# Nanobody substitutions at the surface of YosR

YosR is a thioredoxin-like protein derived from the SPbeta prophage of Bacillus subtilis.

Target sequence: MRLIKLEQPNCNPCKMVSNYLEQVNIQFETVDVTQEPEVAARFGVMGVPVTILLSDQGEEVNRSVGFKPNELDELLKELR

The site combined helical residues, including target Pro13, Pro37, Glu38, Ala40 and Ala41, with loop residues, including target Gln8, Val33, Thr34 and the stretch from Gly44 to Pro49. The binder was a nanobody, a single antibody domain whose framework supports three variable loops, CDR1 to CDR3.

Starting sequence: QWQLVESGGGLVQAGGSLRLSCTASGFTISEYNLGWYRQTAGNEREWVALITSDGYTGYADSVKGRFTISRDNAKNTVYLQMNSLKPEDTAVYYCTATLAWAHNPEDFYWGQGTPVTVSS

Predicted complex (target, then binder):
Amino acid sequence: MRLIKLEQPNCNPCKMVSNYLEQVNIQFETVDVTQEPEVAARFGVMGVPVTILLSDQGEEVNRSVGFKPNELDELLKELR
Amino acid sequence: QWQLVESGGGLVQAGGSLRLSCTASGFTISEYNLGWYRQTAGNEREWVALITSDGYTGYADSVKGRFTISRDNAKNTVYLQMNSLKPEDTAVYYCTATLAWAHNPEDFYWGQGTPVTVSS
């Protein structure tokens, strides 16, 4: 499984999510939706941040919308 | 004052088609991501389709191949063409708009909904 974060520049909640994940030493991929809006469309994302847990096949397993540490922690339990 | 107004809902037989419209007033949709959600009684709203400000589209698996979202920025309107309708498509359909990639819930606009009933 892998973790991706859909984000945009100049987005304080996006930075808060990144800071949280880095603080707990979790690796994640980022997708800039202003450069790759087709990725956002594929996952039904209209606003950011959205953090998505993907299976090895790239299917969504779960997500967290915005900056919600409790929801992020649930994703991390599944990641490990 | 901003407003989103859905129309085009109604009663239709299974296998039929409907076209939903959602017209914005009080703001222009050109910089907005637009979407359709639906809700049945006792359940949370379910995402159906979205179209980005750049024109990319996405669909829930349950409607892919049957529903088409489109936008007409000149008419300030978003559409949902629903074909091959099934009884399980019965719901209240809501349009939504958010300034592209907004992160504040207050920047999401919602319509009042238009009911769709698909009879078997």
């Amino acid at each position: 499984m892998r973790l991706i974060k859909l984000e945009q520049p100049n987005c304080n909640p996006c930075k808060m999510v990144s800071n949280y994940l880095e603080q707990v030493n979790i690796q994640f991929e980022t997708v800039d939706v202003t450069q790759e809006p087709e990725v956002a469309a594929r996952f039904g994302v209209m606003g950011v941040p959205v953090t998505i847990l993907l299976s090895d096949q790239g299917e969504e397993v779960n997500r967290s919308v915005g900056f919600k540490p409790n929801e992020l922690d649930e994703l991390l339990k599944e990641l490990r | 004052q901003w407003q989103l107004v859905e129309s085009g809902g109604g009663l239709v037989q299974a296998g039929g088609s409907l076209r939903l419209s959602c017209t914005a007033s009080g703001f222009t949709i050109s910089e907005y991501n637009l979407g359709w959600y639906r809700q049945t009684a006792g359940n949370e709203r379910e995402w159906v389709a979205l179209i980005t400000s750049d024109g990319y589209t996405g669909y829930a698996d349950s409607v892919k191949g049957r529903f088409t979202i489109s936008r007409d920025n000149a008419k300030n309107t978003v559409y949902l063409q629903m074909n091959s309708l099934k009884p399980e498509d019965t719901a209240v359909y809501y349009c939504t708009a958010t300034l592209a990639w907004a992160h504040n819930p207050e920047d999401f606009y919602w319509g009042q909904g238009t009911p769709v009933t698909v009879s078997s």

Every structure and binding outcome here came from computed predictions of the interface, and none was measured. Numbering runs sequentially along each chain, and residues belong to the binder unless assigned to the target. Each candidate was built from and compared with the best design so far, called the incumbent.

1. The first candidate was G35F+L50M+W101G. Gly35 in CDR1 grazed target Met46, and Leu50 in CDR2 lay against target Ala41, Gly44, Val45 and Met46. Trp101 in CDR3 contacted target Val33, Pro37, Ala40 and Met46, with its backbone hydrogen-bonded to target Gln8 and Met46. The combination was predicted to bind worse. No reliable binding arrangement emerged; losing the tryptophan ring was a plausible cause, but was not isolated.

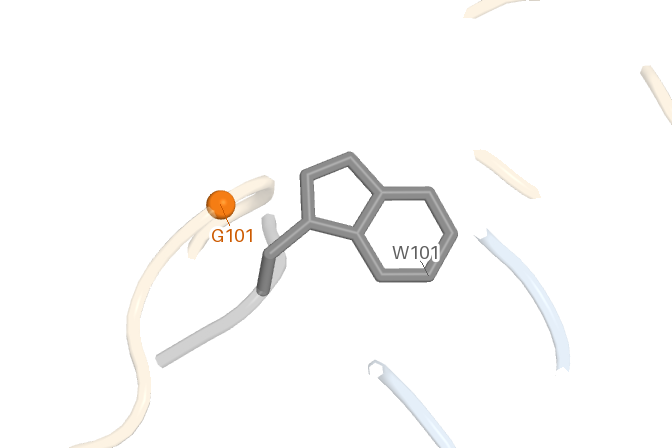
W101G, with the old binder overlaid on the new pose, is shown in gray (old) and orange (new), with no target residue (blue in other close-ups) near enough to draw. Dashes in these pictures mark polar contacts in a single prediction; the description keeps to bonds found in a majority of the models.

2. F108S replaced a CDR3 phenylalanine that only brushed target Met46. It was predicted to be harmless, and the incumbent stayed. Ser108 kept that marginal contact, suggesting the ring contributed little here. Elsewhere, Pro105 met target Pro49, while Asp61 approached the similarly charged target Glu59.

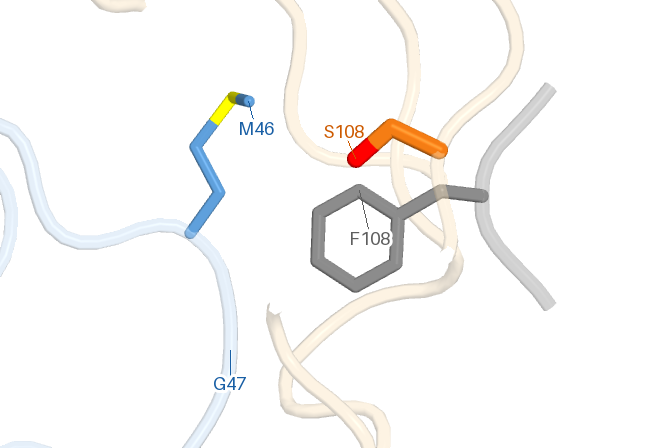
F108S is shown with target Met46 and Gly47.

3. D54R reversed the charge of a CDR2 residue at the edge of target Pro37. Predicted binding was essentially unchanged, and the candidate was set aside. The longer arginine rested on that proline and hydrogen-bonded to the backbone of target Thr34, so added contacts did not guarantee a gain.

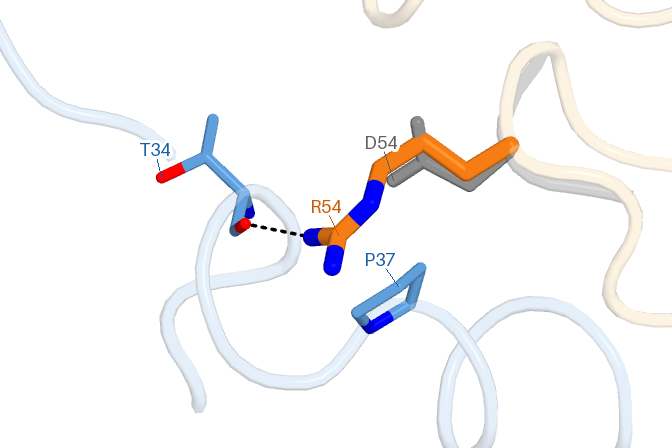
D54R is shown with target Thr34 and Pro37.

4. T98S+W101Y+A102V altered CDR3, where Thr98 touched target Met46, Trp101 bridged the target's helix and loops, and Ala102 skimmed target Met46, Gly47 and Val48. The set was predicted to be harmless but was not retained. Its placement was uncertain, making this weak evidence that tyrosine could replace tryptophan.

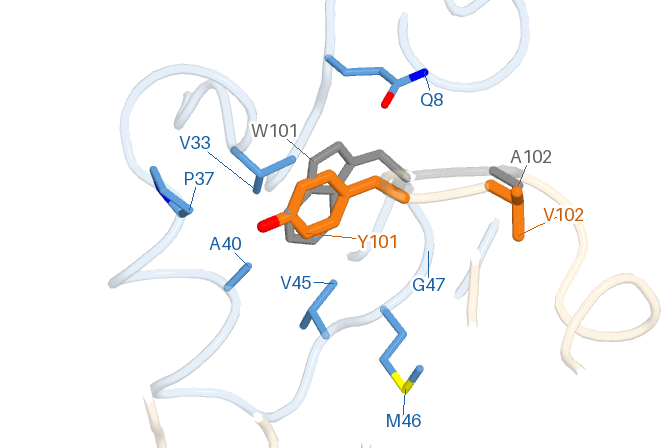
W101Y+A102V is shown with target Gln8, Val33, Pro37, Ala40 and Val45 to Gly47.

5. T98Y put an aromatic ring where threonine had rested against target Met46. The prediction was for worse binding. The complex could not be modelled with confidence, but the position may have lacked room for so large a side chain.

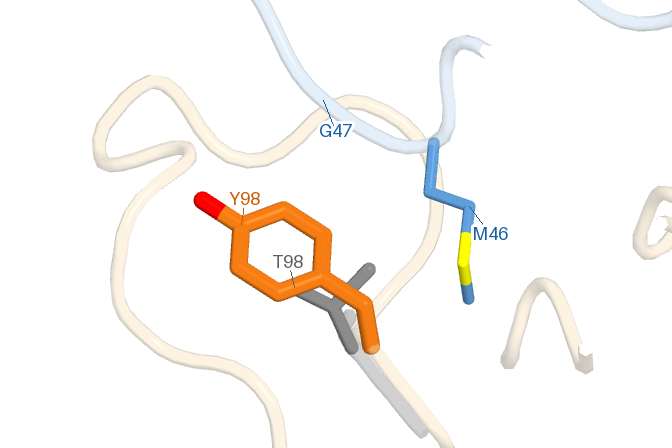
T98Y is shown with target Met46 and Gly47.

6. G35L+Y56H+W101L changed Gly35 near target Met46, the CDR2 residue Tyr56 against target Pro37 and Glu38, and the broadly contacting Trp101. Together they were predicted to be harmful. Without a dependable structure, added bulk at position 35 and altered aromatic packing both remained possible explanations.

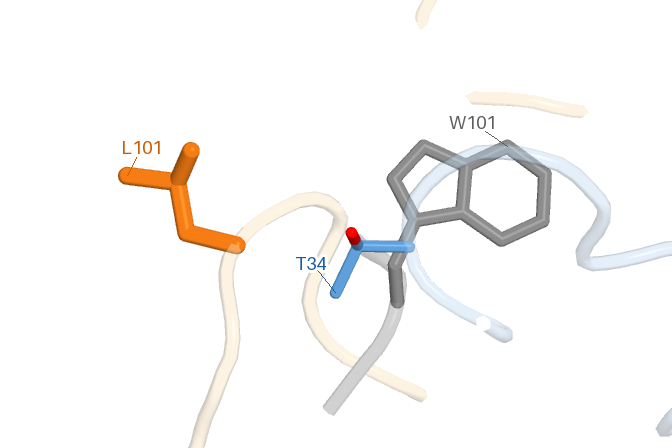
W101L is shown with target Thr34, the old binder overlaid on the new pose.

7. In L34M+D54R+T98S, the outgoing Leu34 and Asp54 lightly touched target Met46 and Pro37, respectively, while Thr98 sat against target Met46. This candidate was predicted to bind slightly better and became the incumbent. Arg54 now leaned on target Pro37, whereas Met34 and Ser98 kept their predecessors' contacts. Because D54R alone had been neutral, no single substitution could be credited.

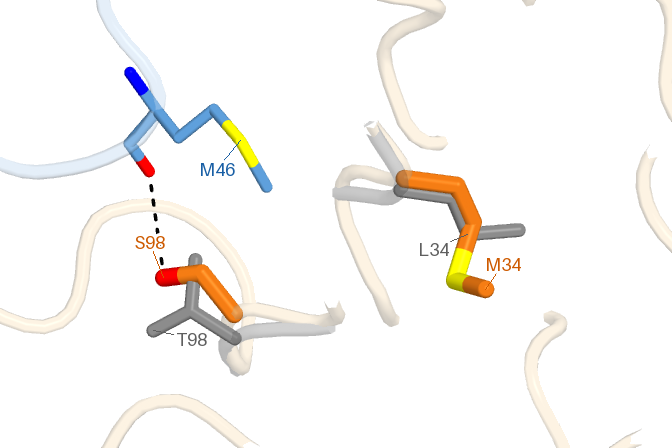
L34M+T98S is shown with target Met46.

8. A102P introduced proline where alanine had skimmed target Met46, Gly47 and Val48. Predicted binding held level, leaving the incumbent in place. Pro102 contacted target Thr34, and Trp101 gained contact with target Val45 and a hydrogen bond to the target Met46 backbone. However, Asn33 lost target Met46 and Leu50 lost target Val45, so gains and losses may have cancelled.

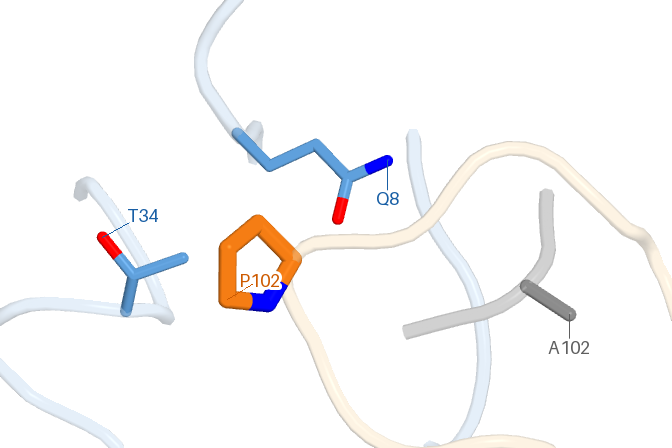
A102P is shown with target Gln8 and Thr34, the old binder overlaid on the new pose.

9. W101F shrank the aromatic side chain lying across target Val33, Pro37, Ala40 and Met46. This substitution was predicted to be harmful. Phe101 touched target Val33, Ala40 and Gly47 and made backbone hydrogen bonds to the loop, but lost the packing against target Pro37 and Met46 and the bond to target Gln8. The smaller ring probably covered this nonpolar patch less completely.

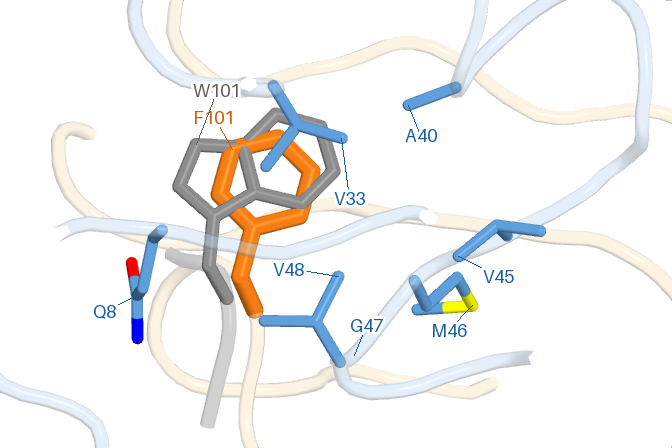
W101F is shown with target Gln8, Val33, Ala40 and Val45 to Val48.

10. Y56W enlarged the ring resting on target Pro37 and Glu38. The candidate was predicted to bind worse. Trp56 kept only the proline contact, Leu50 lost target Gly44 and Val45, and framework Trp47 picked up target Ala41 and Arg42. The larger ring seemed to shift the neighbouring interface.

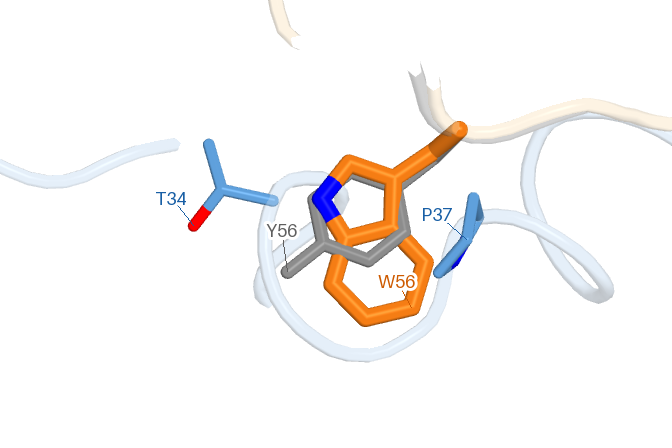
Y56W is shown with target Thr34 and Pro37, the old binder overlaid on the new pose.

11. M34W+G58F+A100L added bulk at positions that had only glancing contact with target Met46, Ala41 and Gln8, respectively. Far worse binding was predicted. No trustworthy arrangement was found; crowding at the interface or within the nanobody was possible, but could not be traced to one substitution.

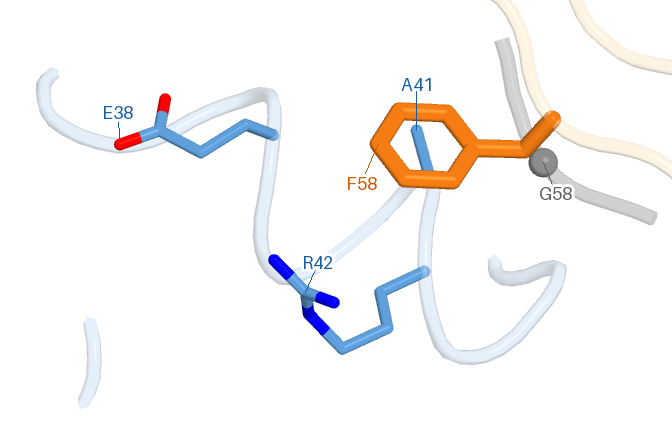
G58F is shown with target Glu38, Ala41 and Arg42.

12. E31D shortened a CDR1 side chain with no consistent target contact. It was predicted to be harmless and was not carried forward. Asp31 also stayed clear of the target, which probably explained the neutral result despite some reshuffled contacts elsewhere.

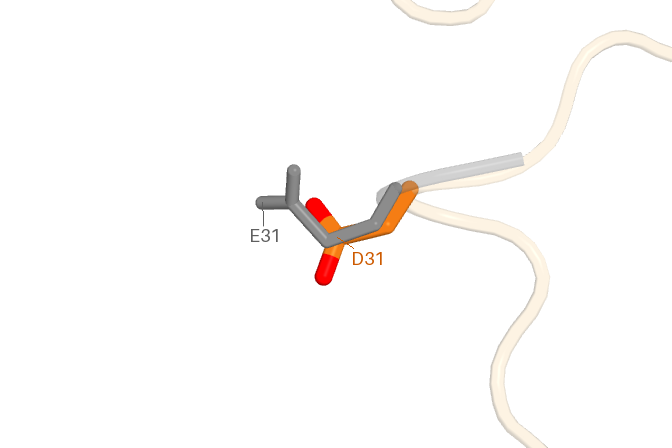
E31D is shown with no target residue near enough to draw.

13. A100G removed a CDR3 methyl group from a residue that scarcely reached target Gln8. The substitution was predicted to be helpful and joined the incumbent. Gly100 only grazed target Met46, but neighbouring Trp101 gained contacts with target Val45 and Gly47 and a hydrogen bond to the target Val45 backbone. Asn33 and Trp101 both lost hydrogen bonds to target Met46. Glycine's backbone freedom may have let the tryptophan settle more favourably.

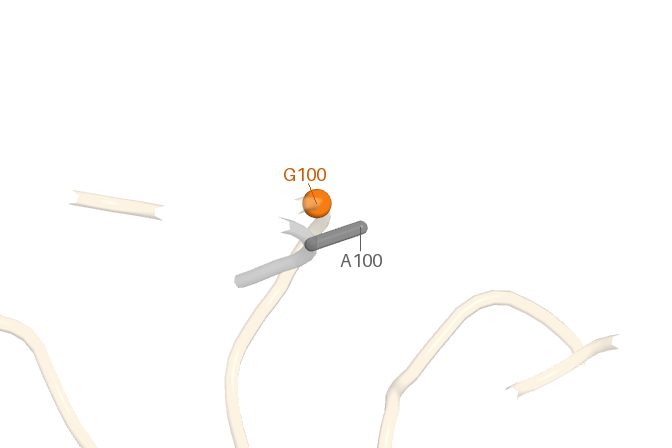
A100G is shown without target residues, none being within drawing range.

14. L50V+S98L+W101S changed three residues contacting target Met46. Leu50 also met target Ala41, Gly44 and Val45, Ser98 hydrogen-bonded to the methionine's backbone, and Trp101 spanned much of the site. The candidate was predicted to bind far worse. Its contacts could not be assigned reliably, although losing the large ring and crowding position 98 would both fit earlier results.

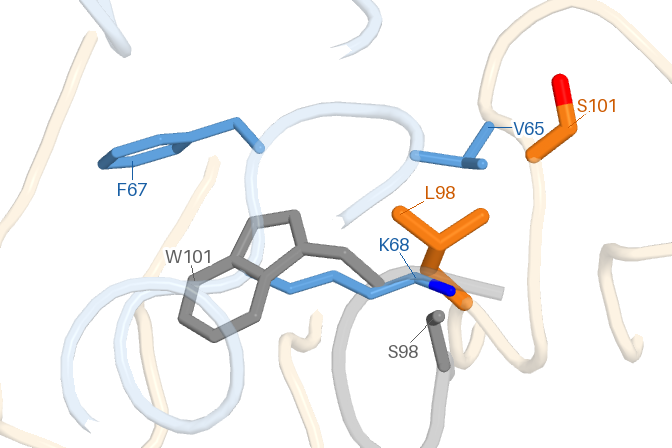
S98L+W101S is shown with target Val65, Phe67 and Lys68, the old binder overlaid on the new pose.

15. R54W exchanged the arginine on target Pro37 for a bulky aromatic residue. It was predicted to be strongly harmful. No convincing pose resulted. Since aspartate and arginine had performed similarly, this position may have preferred a charged, readily hydrated side chain of either sign.

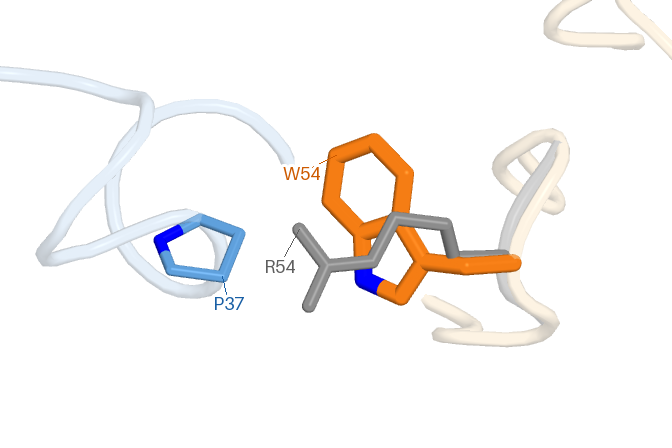
R54W is shown with target Pro37, the old binder overlaid on the new pose.

16. L50I moved the branch point of the side chain touching target Ala41, Gly44, Val45 and Met46. Modelled binding hardly moved, and leucine stayed. Ile50 kept target Ala41 and Met46, while Trp101 lost its hold on target Val45 and Gly47. His103 may have compensated by contacting target Cys11 and hydrogen-bonding to the target Val48 backbone.

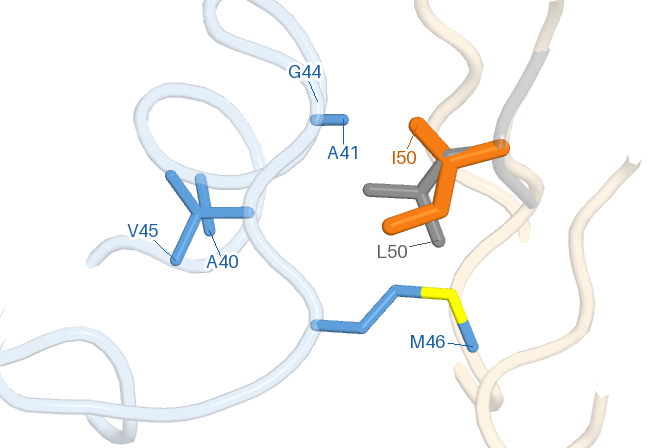
L50I is shown with target Ala40, Ala41, Gly44, Val45 and Met46.

17. G35W placed the largest side chain where glycine had just reached target Met46. The prediction was for far worse binding. The pose was unresolved, but a lack of space was a reasonable inference, consistent with the combinations carrying phenylalanine or leucine here.

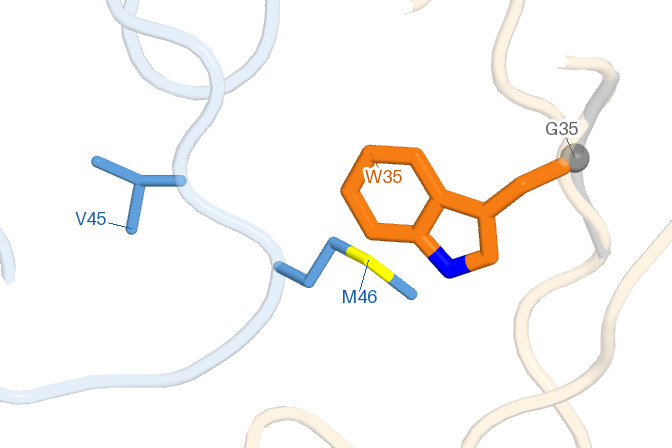
G35W is shown with target Val45 and Met46, the old binder overlaid on the new pose.

18. R54L replaced the arginine against target Pro37 with a shorter, nonpolar residue. This candidate was predicted to bind worse. Leu54 made only faint contact with that proline, backbone bonding to target Val48 passed from Trp101 to Ala102, and His103 traded target Pro13 for Cys11. As with tryptophan, a hydrophobic residue appeared poorly suited to position 54.

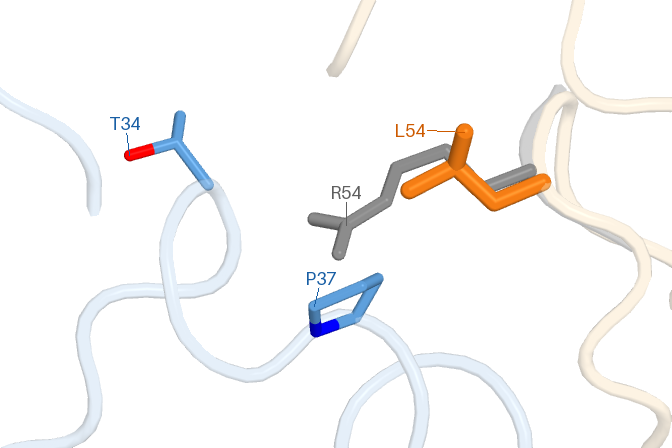
R54L is shown with target Thr34 and Pro37.

19. A102P was applied next to Gly100, replacing an alanine that lightly touched target Met46, Gly47 and Val48. The candidate was predicted to bind far better and became the incumbent. Pro102 merely brushed the same residues and target Gln8, while Ser98 lost target Met46 and Trp47 lost target Phe43, so contacts did not explain the gain. Proline had been neutral before A100G, suggesting that it stiffened a loop shape made accessible by glycine.

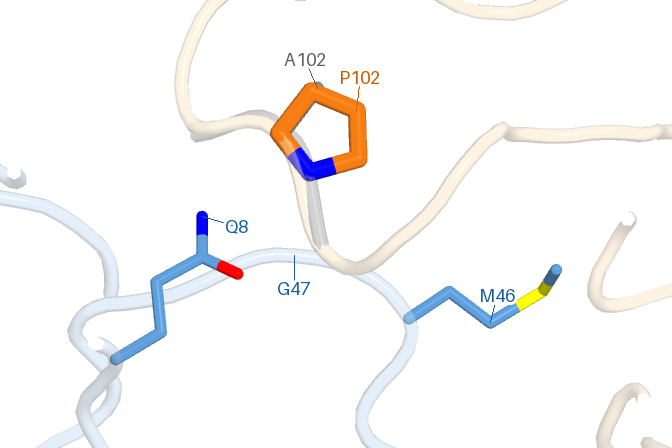
A102P is shown with target Gln8, Met46 and Gly47.

The best design was candidate 19, carrying L34M+D54R+T98S+A100G+A102P. It was predicted to bind far better than the start, with a confidently modelled interface.

Final sequence: QWQLVESGGGLVQAGGSLRLSCTASGFTISEYNMGWYRQTAGNEREWVALITSRGYTGYADSVKGRFTISRDNAKNTVYLQMNSLKPEDTAVYYCTASLGWPHNPEDFYWGQGTPVTVSS

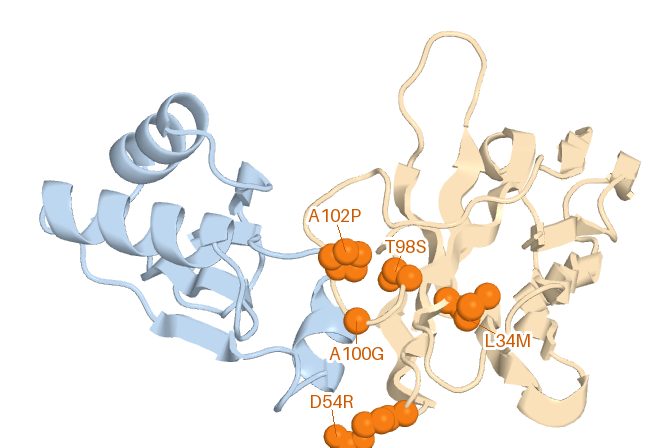
The final complex is shown with the target pale blue, the binder pale orange and side chains differing from the start as orange spheres.

Overall, the predictions favoured tryptophan at binder position 101, covering target Val33, Thr34, Pro37, Ala40 and Val45 to Val48 while hydrogen-bonding to target Gln8 and the loop backbone. They favoured flanking it with Gly100 and Pro102, probably for loop shape. Target Met46 was further enclosed by binder Tyr37, Leu50, Thr96 and Phe108, while Trp47 met target Gly44 and His103 met target Pro13.

In CDR2, the predictions favoured leucine or isoleucine at 50, a charged residue at 54 beside target Pro37, and tyrosine over tryptophan at 56. Near target Met46, they favoured small residues: glycine at 35 and serine or threonine at 98. The changes to avoid, by these predictions, were bulk at 35 or 98, hydrophobic residues at 54, and smaller replacements for Trp101, with tyrosine an uncertain exception.